Client: The target is the SAV-6107-like HEPN domain-containing protein from Corynebacterium. Its sequence is: MSSIVSATTKATYGAAAHGTRREQFFRSAHVLLAQARTDYEAGALDMAMENAYRAALRAAGAVNAGSPVIRKRKRLPASAWDKLALTSDRGKEWASTFSAFSAPRNRAITGIEPNPDANVVLRLIALVEEFLEESTPGSTKAPLVA

The starting design is a 76-residue minibinder: MSEKDKEIFAVHIKLYMRLEDNGLDAKIAFQQIKLVNQGKVDPKEAARNALSQFKELSAGNEEAEKELAELERLIQ

Predicted structure:
């Protein structure tokens, strides 16, 4: 009598939480970016700012999760931006770019400036989209390498 | 907002930002911040409403656990 080993069936695939951490981070980034666009169009600029910033953090998380530099280090900074800056020269540039939004993001989330400058929010959304396009490996959308 | 309320809210935001900066999804904590800023919920209630999520997301992060303990002390 052959007994069925269920090791492969122990991995229950029923939730969107499966997949690499990198893949999960990219999905979260796209969801938050879509939410930020919806918030922007609705005039909820404080929500748009925070959700665009969160999308950038998730995109950085994806890059960081896929980075051998991050994986091999015993000590890591806590900040997603500081981690991103360690991944590559390009990561350093992106970290600097998004860090510049920390102050206006803080003013929006604390309620000090509940209606942030729409142009600042729009610029952040555009930068997140660019970062995701540059960072996401794709089949049909990736730059042609071969 | 009272001085204690301001202290609670500051720790709530600090912990929220720490968790988000680490790539964690503190959605409930964020929703409570919005409600406080709209005057719909006071900071003590907001922190209590987010507490389960803060506990889940802070586990294993020494700095987040310290901030969570401070928040718990303030809302007792």
């Amino acid at each position: 009598m052959s007994s069925i080993v269920s090791a492969t069936t122990k991995a229950t695939y029923g939730a969107a939480a499966h997949g690499t951490r990198r893949e999960q981070f990219f999905r979260s980034a796209h969801v938050l970016l879509a939410q930020a666009r919806t918030d922007y169009e609705a005039g909820a600029l404080d929500m748009a700012m925070e959700n665009a910033y969160r999308a950038a953090l998730r995109a950085a998380g994806a890059v960081n999760a896929g980075s051998p530099v991050i994986r091999k280090r015993k000590r890591l900074p806590a900040s997603a931006w500081d981690k991103l800056a360690l991944t590559s020269d390009r990561g350093k540039e992106w970290a600097s770019t998004f860090s510049a939004f920390s102050a206006p993001r803080n003013r929006a989330i604390t309620g000090i400036e509940p209606n942030p400058d729409a142009n600042v929010v729009l610029r952040l959304i555009a930068l997140v989209e660019e970062f995701l396009e540059e960072s996401t490996p794709g089949s049909t959308k990736a730059p042609l390498v071969a | 907002m009272s001085e204690k309320d301001k202290e609670i809210f500051a720790v709530h935001i600090k912990l929220y930002m720490r968790l988000e900066d680490n790539g964690l999804d503190a959605k409930i904590a964020f929703q409570q911040i919005k409600l406080v800023n709209q005057g719909k919920v006071d900071p003590k209630e907001a922190a209590r409403n987010a507490l389960s999520q803060f506990k889940e997301l802070s586990a294993g992060n020494e700095e987040a656990e310290k901030e969570l303990a401070e928040l718990e002390r303030l809302i007792q």

How does it sit on the target?

Consultant: All the structures and binding outcomes here are computer predictions, with nothing measured. The binder lays two helices and their connecting loop against a mostly helical site.

On the binder's first helix, I13 rests on target T110, Y16 hydrogen-bonds to target E50 and touches target I109, and M17 lies against target R105. Binder D21 forms a salt bridge with that arginine and a backbone hydrogen bond with target A80. Binder E20 and the loop's D25 each pair with target R54 and R58, and the backbone of binder L24 also bonds to R58. From the second helix, F30, I33 and K34 cover a patch around target M47 and I109, while binder N37 hydrogen-bonds to the I109 backbone.

Client: Taking that as the working design, what does E20→K do on the first helix?

Consultant: The candidate is predicted to bind far worse. Glutamate pairs with target R54 and R58, whereas lysine brings a positive charge toward them. Repulsion is the likely cause, though the complex is too uncertain to describe new contacts.

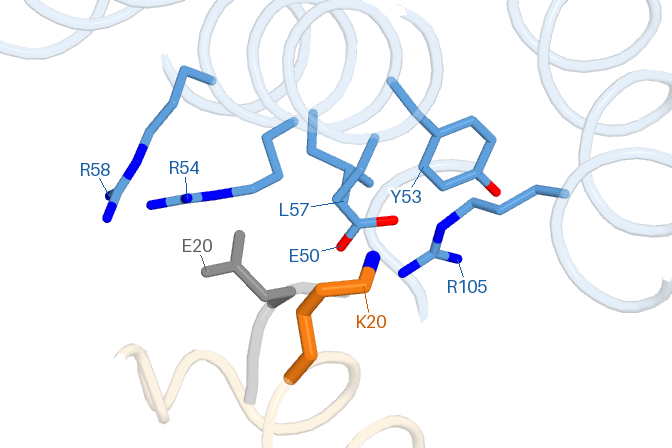
E20→K, with the old side chain in gray, the new one in orange and target residues, including R54 and R58, in blue. These views use one predicted model apiece and draw its polar contacts as dashes; some don't hold up in repeat predictions, and the text doesn't count them.

Client: What about an uncharged residue there, E20→I?

Consultant: The modelled interaction gets much weaker. Isoleucine touches target R54 and L57 but cannot form either salt bridge. Binder L24 and N37 also lose their hydrogen bonds to the target. A new contact between binder I13 and target I109 apparently offers little compensation.

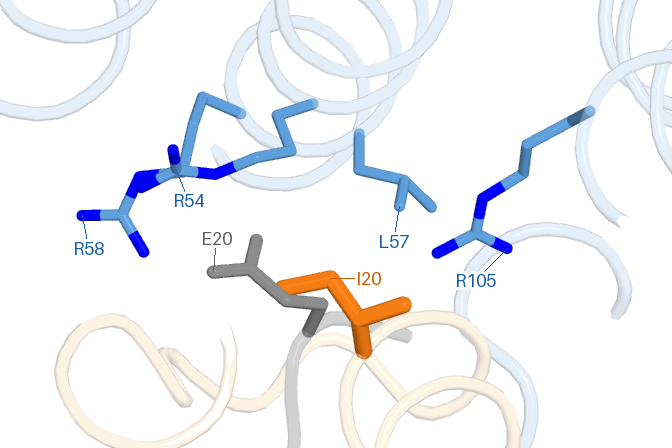
E20→I beside target R54, L57 and R58.

Client: How does N22→D fare, at the end of that helix?

Consultant: It is predicted to be harmless, with no real gain. Asparagine only grazes target A78, and aspartate just brushes target A78 and K83. The added charge seems too peripheral to matter, and the working design keeps N22.

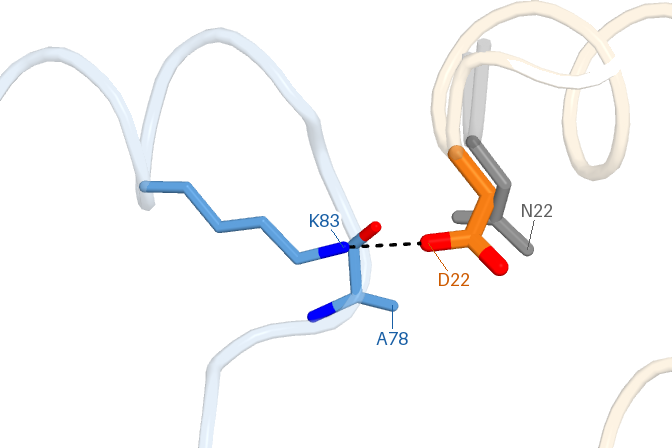
N22→D with target A78 and K83.

Client: And E20→D, exchanging one acid for another?

Consultant: That swap is predicted to be very harmful. Aspartate still pairs with target R54 and R58, but it is one carbon shorter, and its charge sits close to the negative target E50. That repulsion may undercut the salt bridges. Its backbone also bonds to target R58, while binder L24 loses that bond.

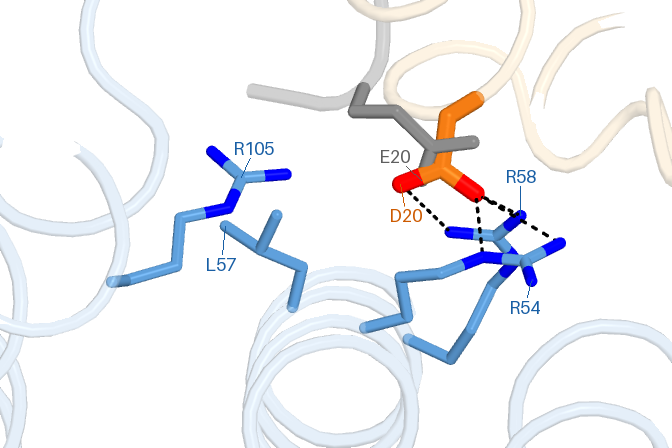
E20→D among target R54, L57, R58 and R105.

Client: In the binder's loop, what happens with D25→L?

Consultant: Predicted binding is far worse. The salt bridges to target R54 and R58 give way to a nonpolar contact with target L32. Although binder I13 also gains target I109, these contacts seem a poor exchange for the charge pairs.

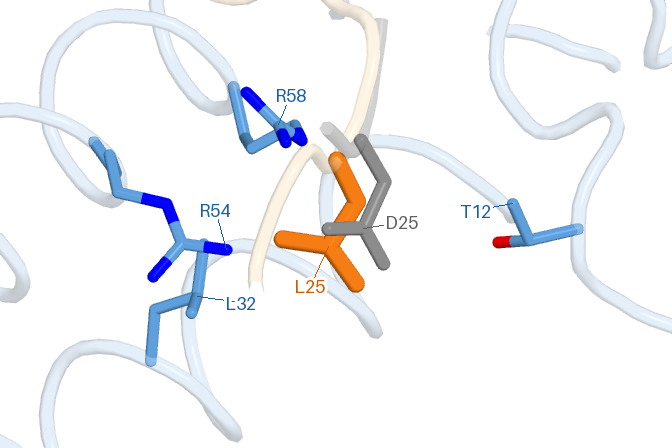
D25→L near target L32, R54 and R58.

Client: What does Y16→L do on the first helix?

Consultant: It makes the modelled interaction much weaker. Tyrosine lies against target E50 and I109 and hydrogen-bonds to E50. Leucine has neither the ring nor the hydroxyl, and either loss could matter. No reliable binding arrangement emerges to tell them apart.

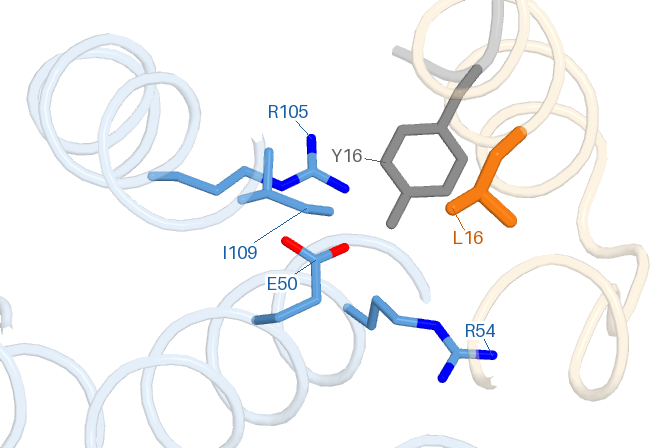
Y16→L with target E50, R54, R105 and I109.

Client: Suppose a side chain is removed altogether, with E20→G?

Consultant: This candidate is predicted to bind worse. Both salt bridges vanish, and glycine hardly reaches target L57. Binder G23 replaces L24 in bonding to target R58, and binder F30 gains contact with target R54. The penalty is milder than for lysine, isoleucine or aspartate, perhaps because glycine leaves its neighbours room to adjust.

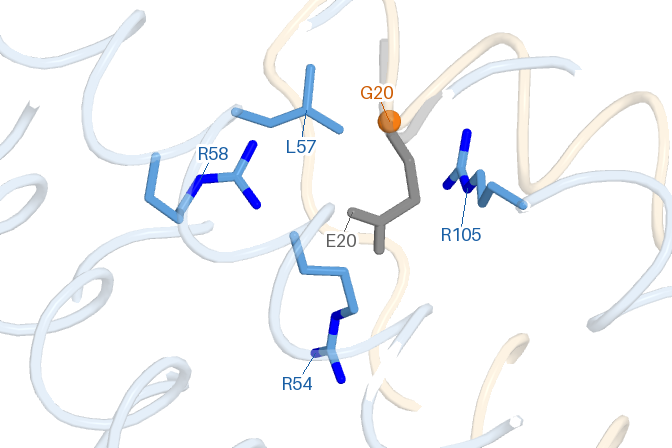
E20→G beside target R54, L57 and R58.

Client: How about L24→Y in the loop?

Consultant: The modelled interaction gets stronger. Leucine contributes a backbone hydrogen bond to target R58. Tyrosine instead settles against target A7 and A11, and binder F30 picks up target R54. The larger ring plausibly extends the interface onto those small nonpolar side chains. This candidate becomes the working design.

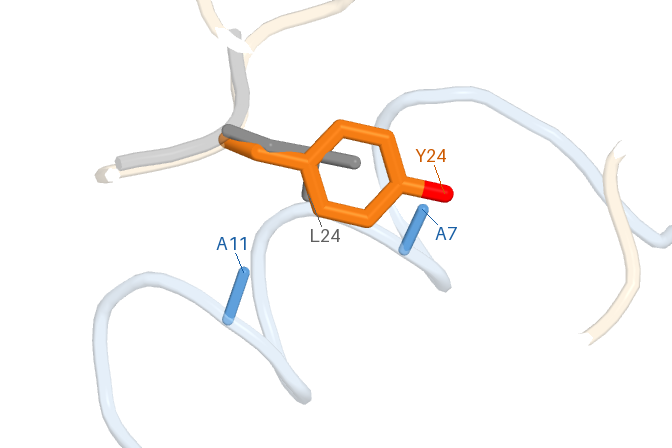
L24→Y with target A7 and A11.

Client: With Y24 in place, what does E20→K do?

Consultant: It is again predicted to be very harmful. The binder has no dependable placement once lysine replaces the acid facing target R54 and R58. The loop tyrosine apparently cannot offset that charge reversal.

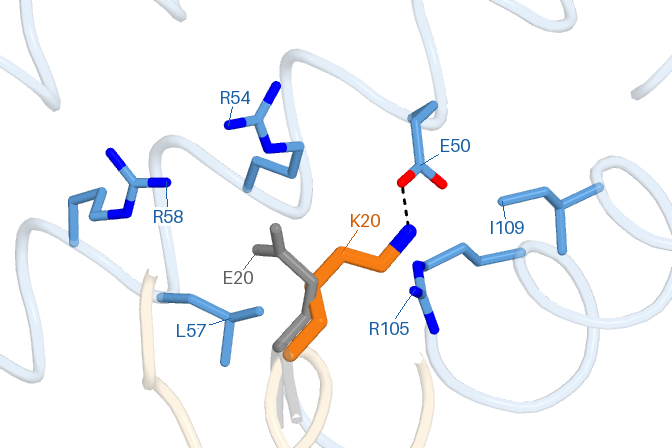
E20→K among target E50, R54, L57 and R58.

Client: And a charge reversal in the loop, D25→K?

Consultant: The candidate is predicted to bind worse than the working design. Lysine hydrogen-bonds to target S28 and lies along target R58, but the salt bridges to both arginines are gone. Its flexible chain finds another partner, which seems to be worth less than the original pairing.

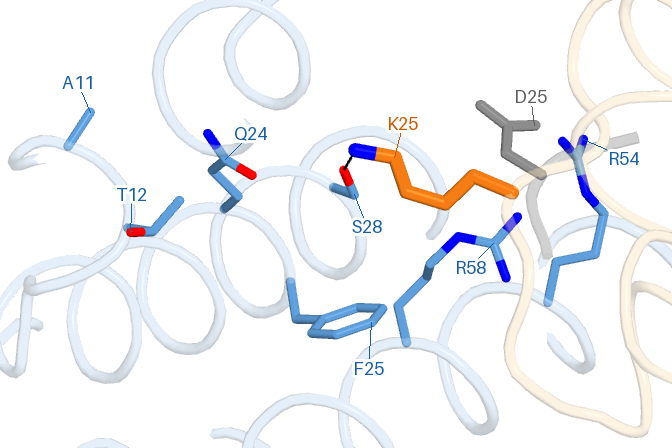
D25→K near target S28, R54 and R58.

Client: What about an aromatic residue on the first helix, E20→Y?

Consultant: The modelled interaction becomes far weaker. Tyrosine touches target R54, L57 and R58 and makes hydrogen bonds to the arginines, yet it supplies no negative charge. Elsewhere, binder D21 loses its bond to target A80, and binder Y16 and N22 no longer rest on target E50 and A78. The ring's bulk may disturb the surrounding fit.

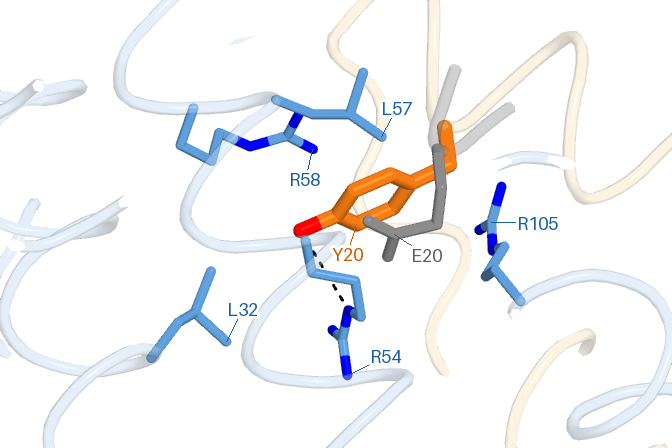
E20→Y beside target R54, L57 and R58.

Client: One turn earlier on that helix, how does M17→W do?

Consultant: It is predicted to bind much worse. In the working design, methionine lies against target R105 and N106, and tryptophan touches the same pair. Binder Y24 loses target A11, but the contacts don't explain so large a drop. A rigid ring may simply fit less well than a flexible chain.

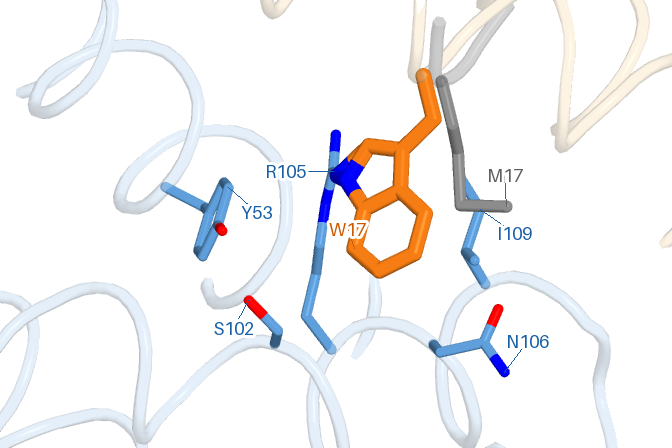
M17→W with target Y53, R105, N106 and I109.

Client: What does E20→D give alongside Y24?

Consultant: Much worse predicted binding. As before, aspartate keeps both salt bridges but sits near target E50. This time the binder shifts, and its M17, D21 and N22 lose contacts with target N106, A80 and A78, respectively. That suggests reach matters here as well as charge.

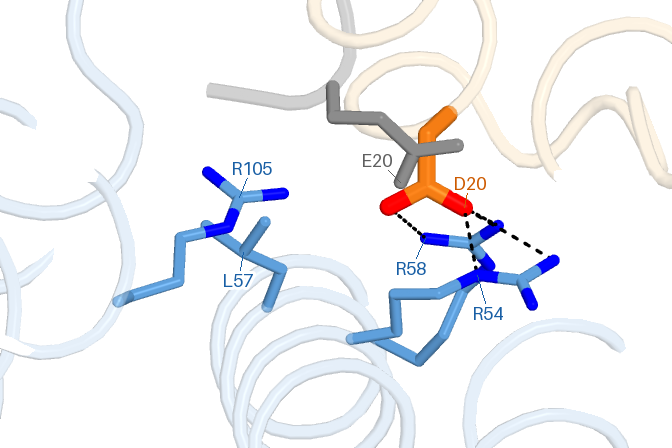
E20→D near target R54, L57, R58 and R105.

Client: What about G60→P, in a later loop of the binder?

Consultant: The modelled interaction is essentially unchanged. Neither residue makes lasting contact with the target, so any stiffening from proline probably has little bearing on the interface. The working design retains G60.

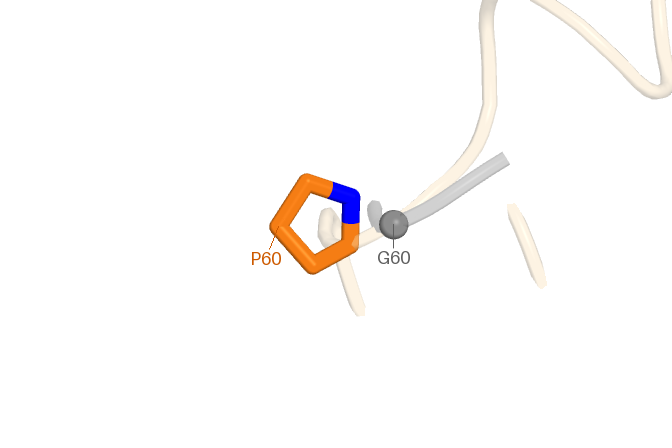
G60→P, with no target residue close enough to be drawn.

Client: Back between the first two helices, how does D25→S fare?

Consultant: That swap is predicted to be harmful. Serine only skims target R54 and R58, where aspartate forms salt bridges. Binder Y24 also loses target A11, and binder F30 loses target R54. A small polar group appears to be no substitute for the charge.

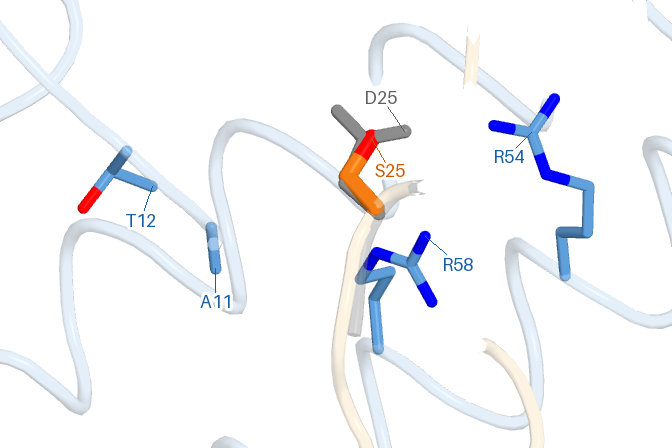
D25→S beside target A11, R54 and R58.

Client: And E20→L, a residue that generally suits helices?

Consultant: This candidate is predicted to bind far worse. Like isoleucine, leucine touches target R54 and L57 without pairing with either arginine. The binder also shifts, and its Y24 loses target A11. Suiting a helix seems to count for little against the missing salt bridges.

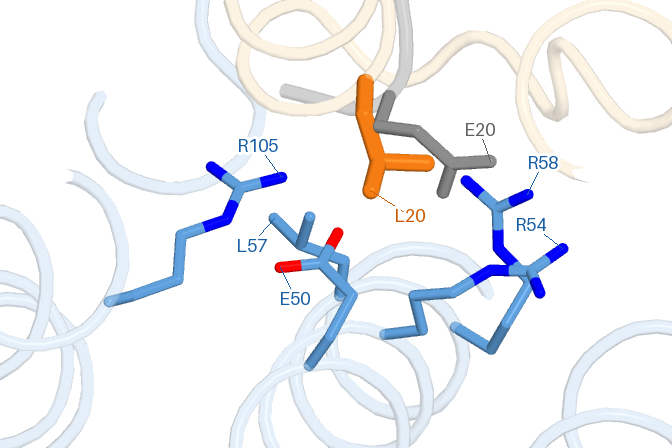
E20→L with target R54, L57 and R58.

Client: On the second helix, what does N37→K do?

Consultant: It is predicted to be helpful. Asparagine hydrogen-bonds to the backbone of target I109. Lysine keeps that bond, adds one to the backbone of target A108, forms a salt bridge with target D46 and lies against target M47 and I109. It probably suits this spot because its long carbon chain covers nonpolar surface while its charged tip reaches oxygen atoms.

Elsewhere, binder I13 and M17 gain contact with target I109, and binder D25 nestles against target R58, while binder Y16 loses target I109 and binder Y24 loses target A11. The swap joins the working design.

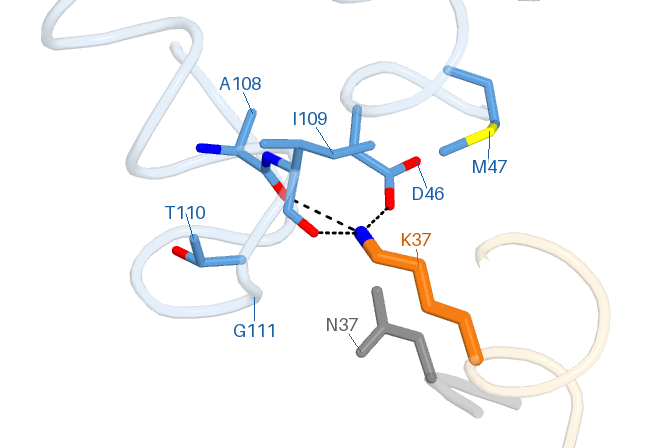
N37→K among target D46, M47, A108 and I109.

Client: Which design comes out best overall?

Consultant: The one carrying L24→Y and N37→K. It is predicted to bind far better than the start, and its interface is modelled with confidence. Its sequence is: MSEKDKEIFAVHIKLYMRLEDNGYDAKIAFQQIKLVKQGKVDPKEAARNALSQFKELSAGNEEAEKELAELERLIQ

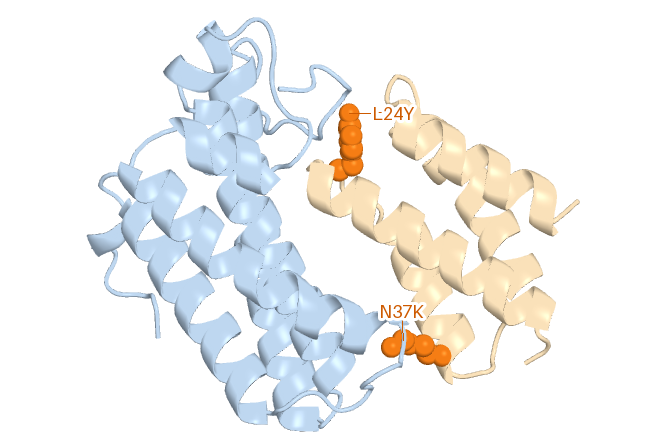
The whole final complex, with the target in pale blue, the binder in pale orange and the side chains from L24→Y and N37→K as orange spheres.

Client: So what does this target want from a binder?

Consultant: The predictions favor two acids facing target R54 and R58. Binder position 20 calls for glutamate: the shorter acid, nonpolar branches, tyrosine and lysine all cost heavily, and glycine costs too. At binder position 25, aspartate beats leucine, lysine and serine. Toward target D46, the preferred charge reverses, with a long, positive lysine at binder position 37.

They also favor tyrosine over leucine at binder positions 16 and 24, and methionine over tryptophan at 17. Binder I13, F30, I33 and K34 cover the area around target M47 and I109, and binder D21 pairs with target R105, although no swap tests those five. Binder positions 22 and 60 tolerate the swaps tried without benefit.

Avoid trading the arginine salt bridges for nonpolar contact, and don't assume that the same charge or a bigger side chain preserves the fit. The best modelled binding comes from matching both charge and reach to each part of the site.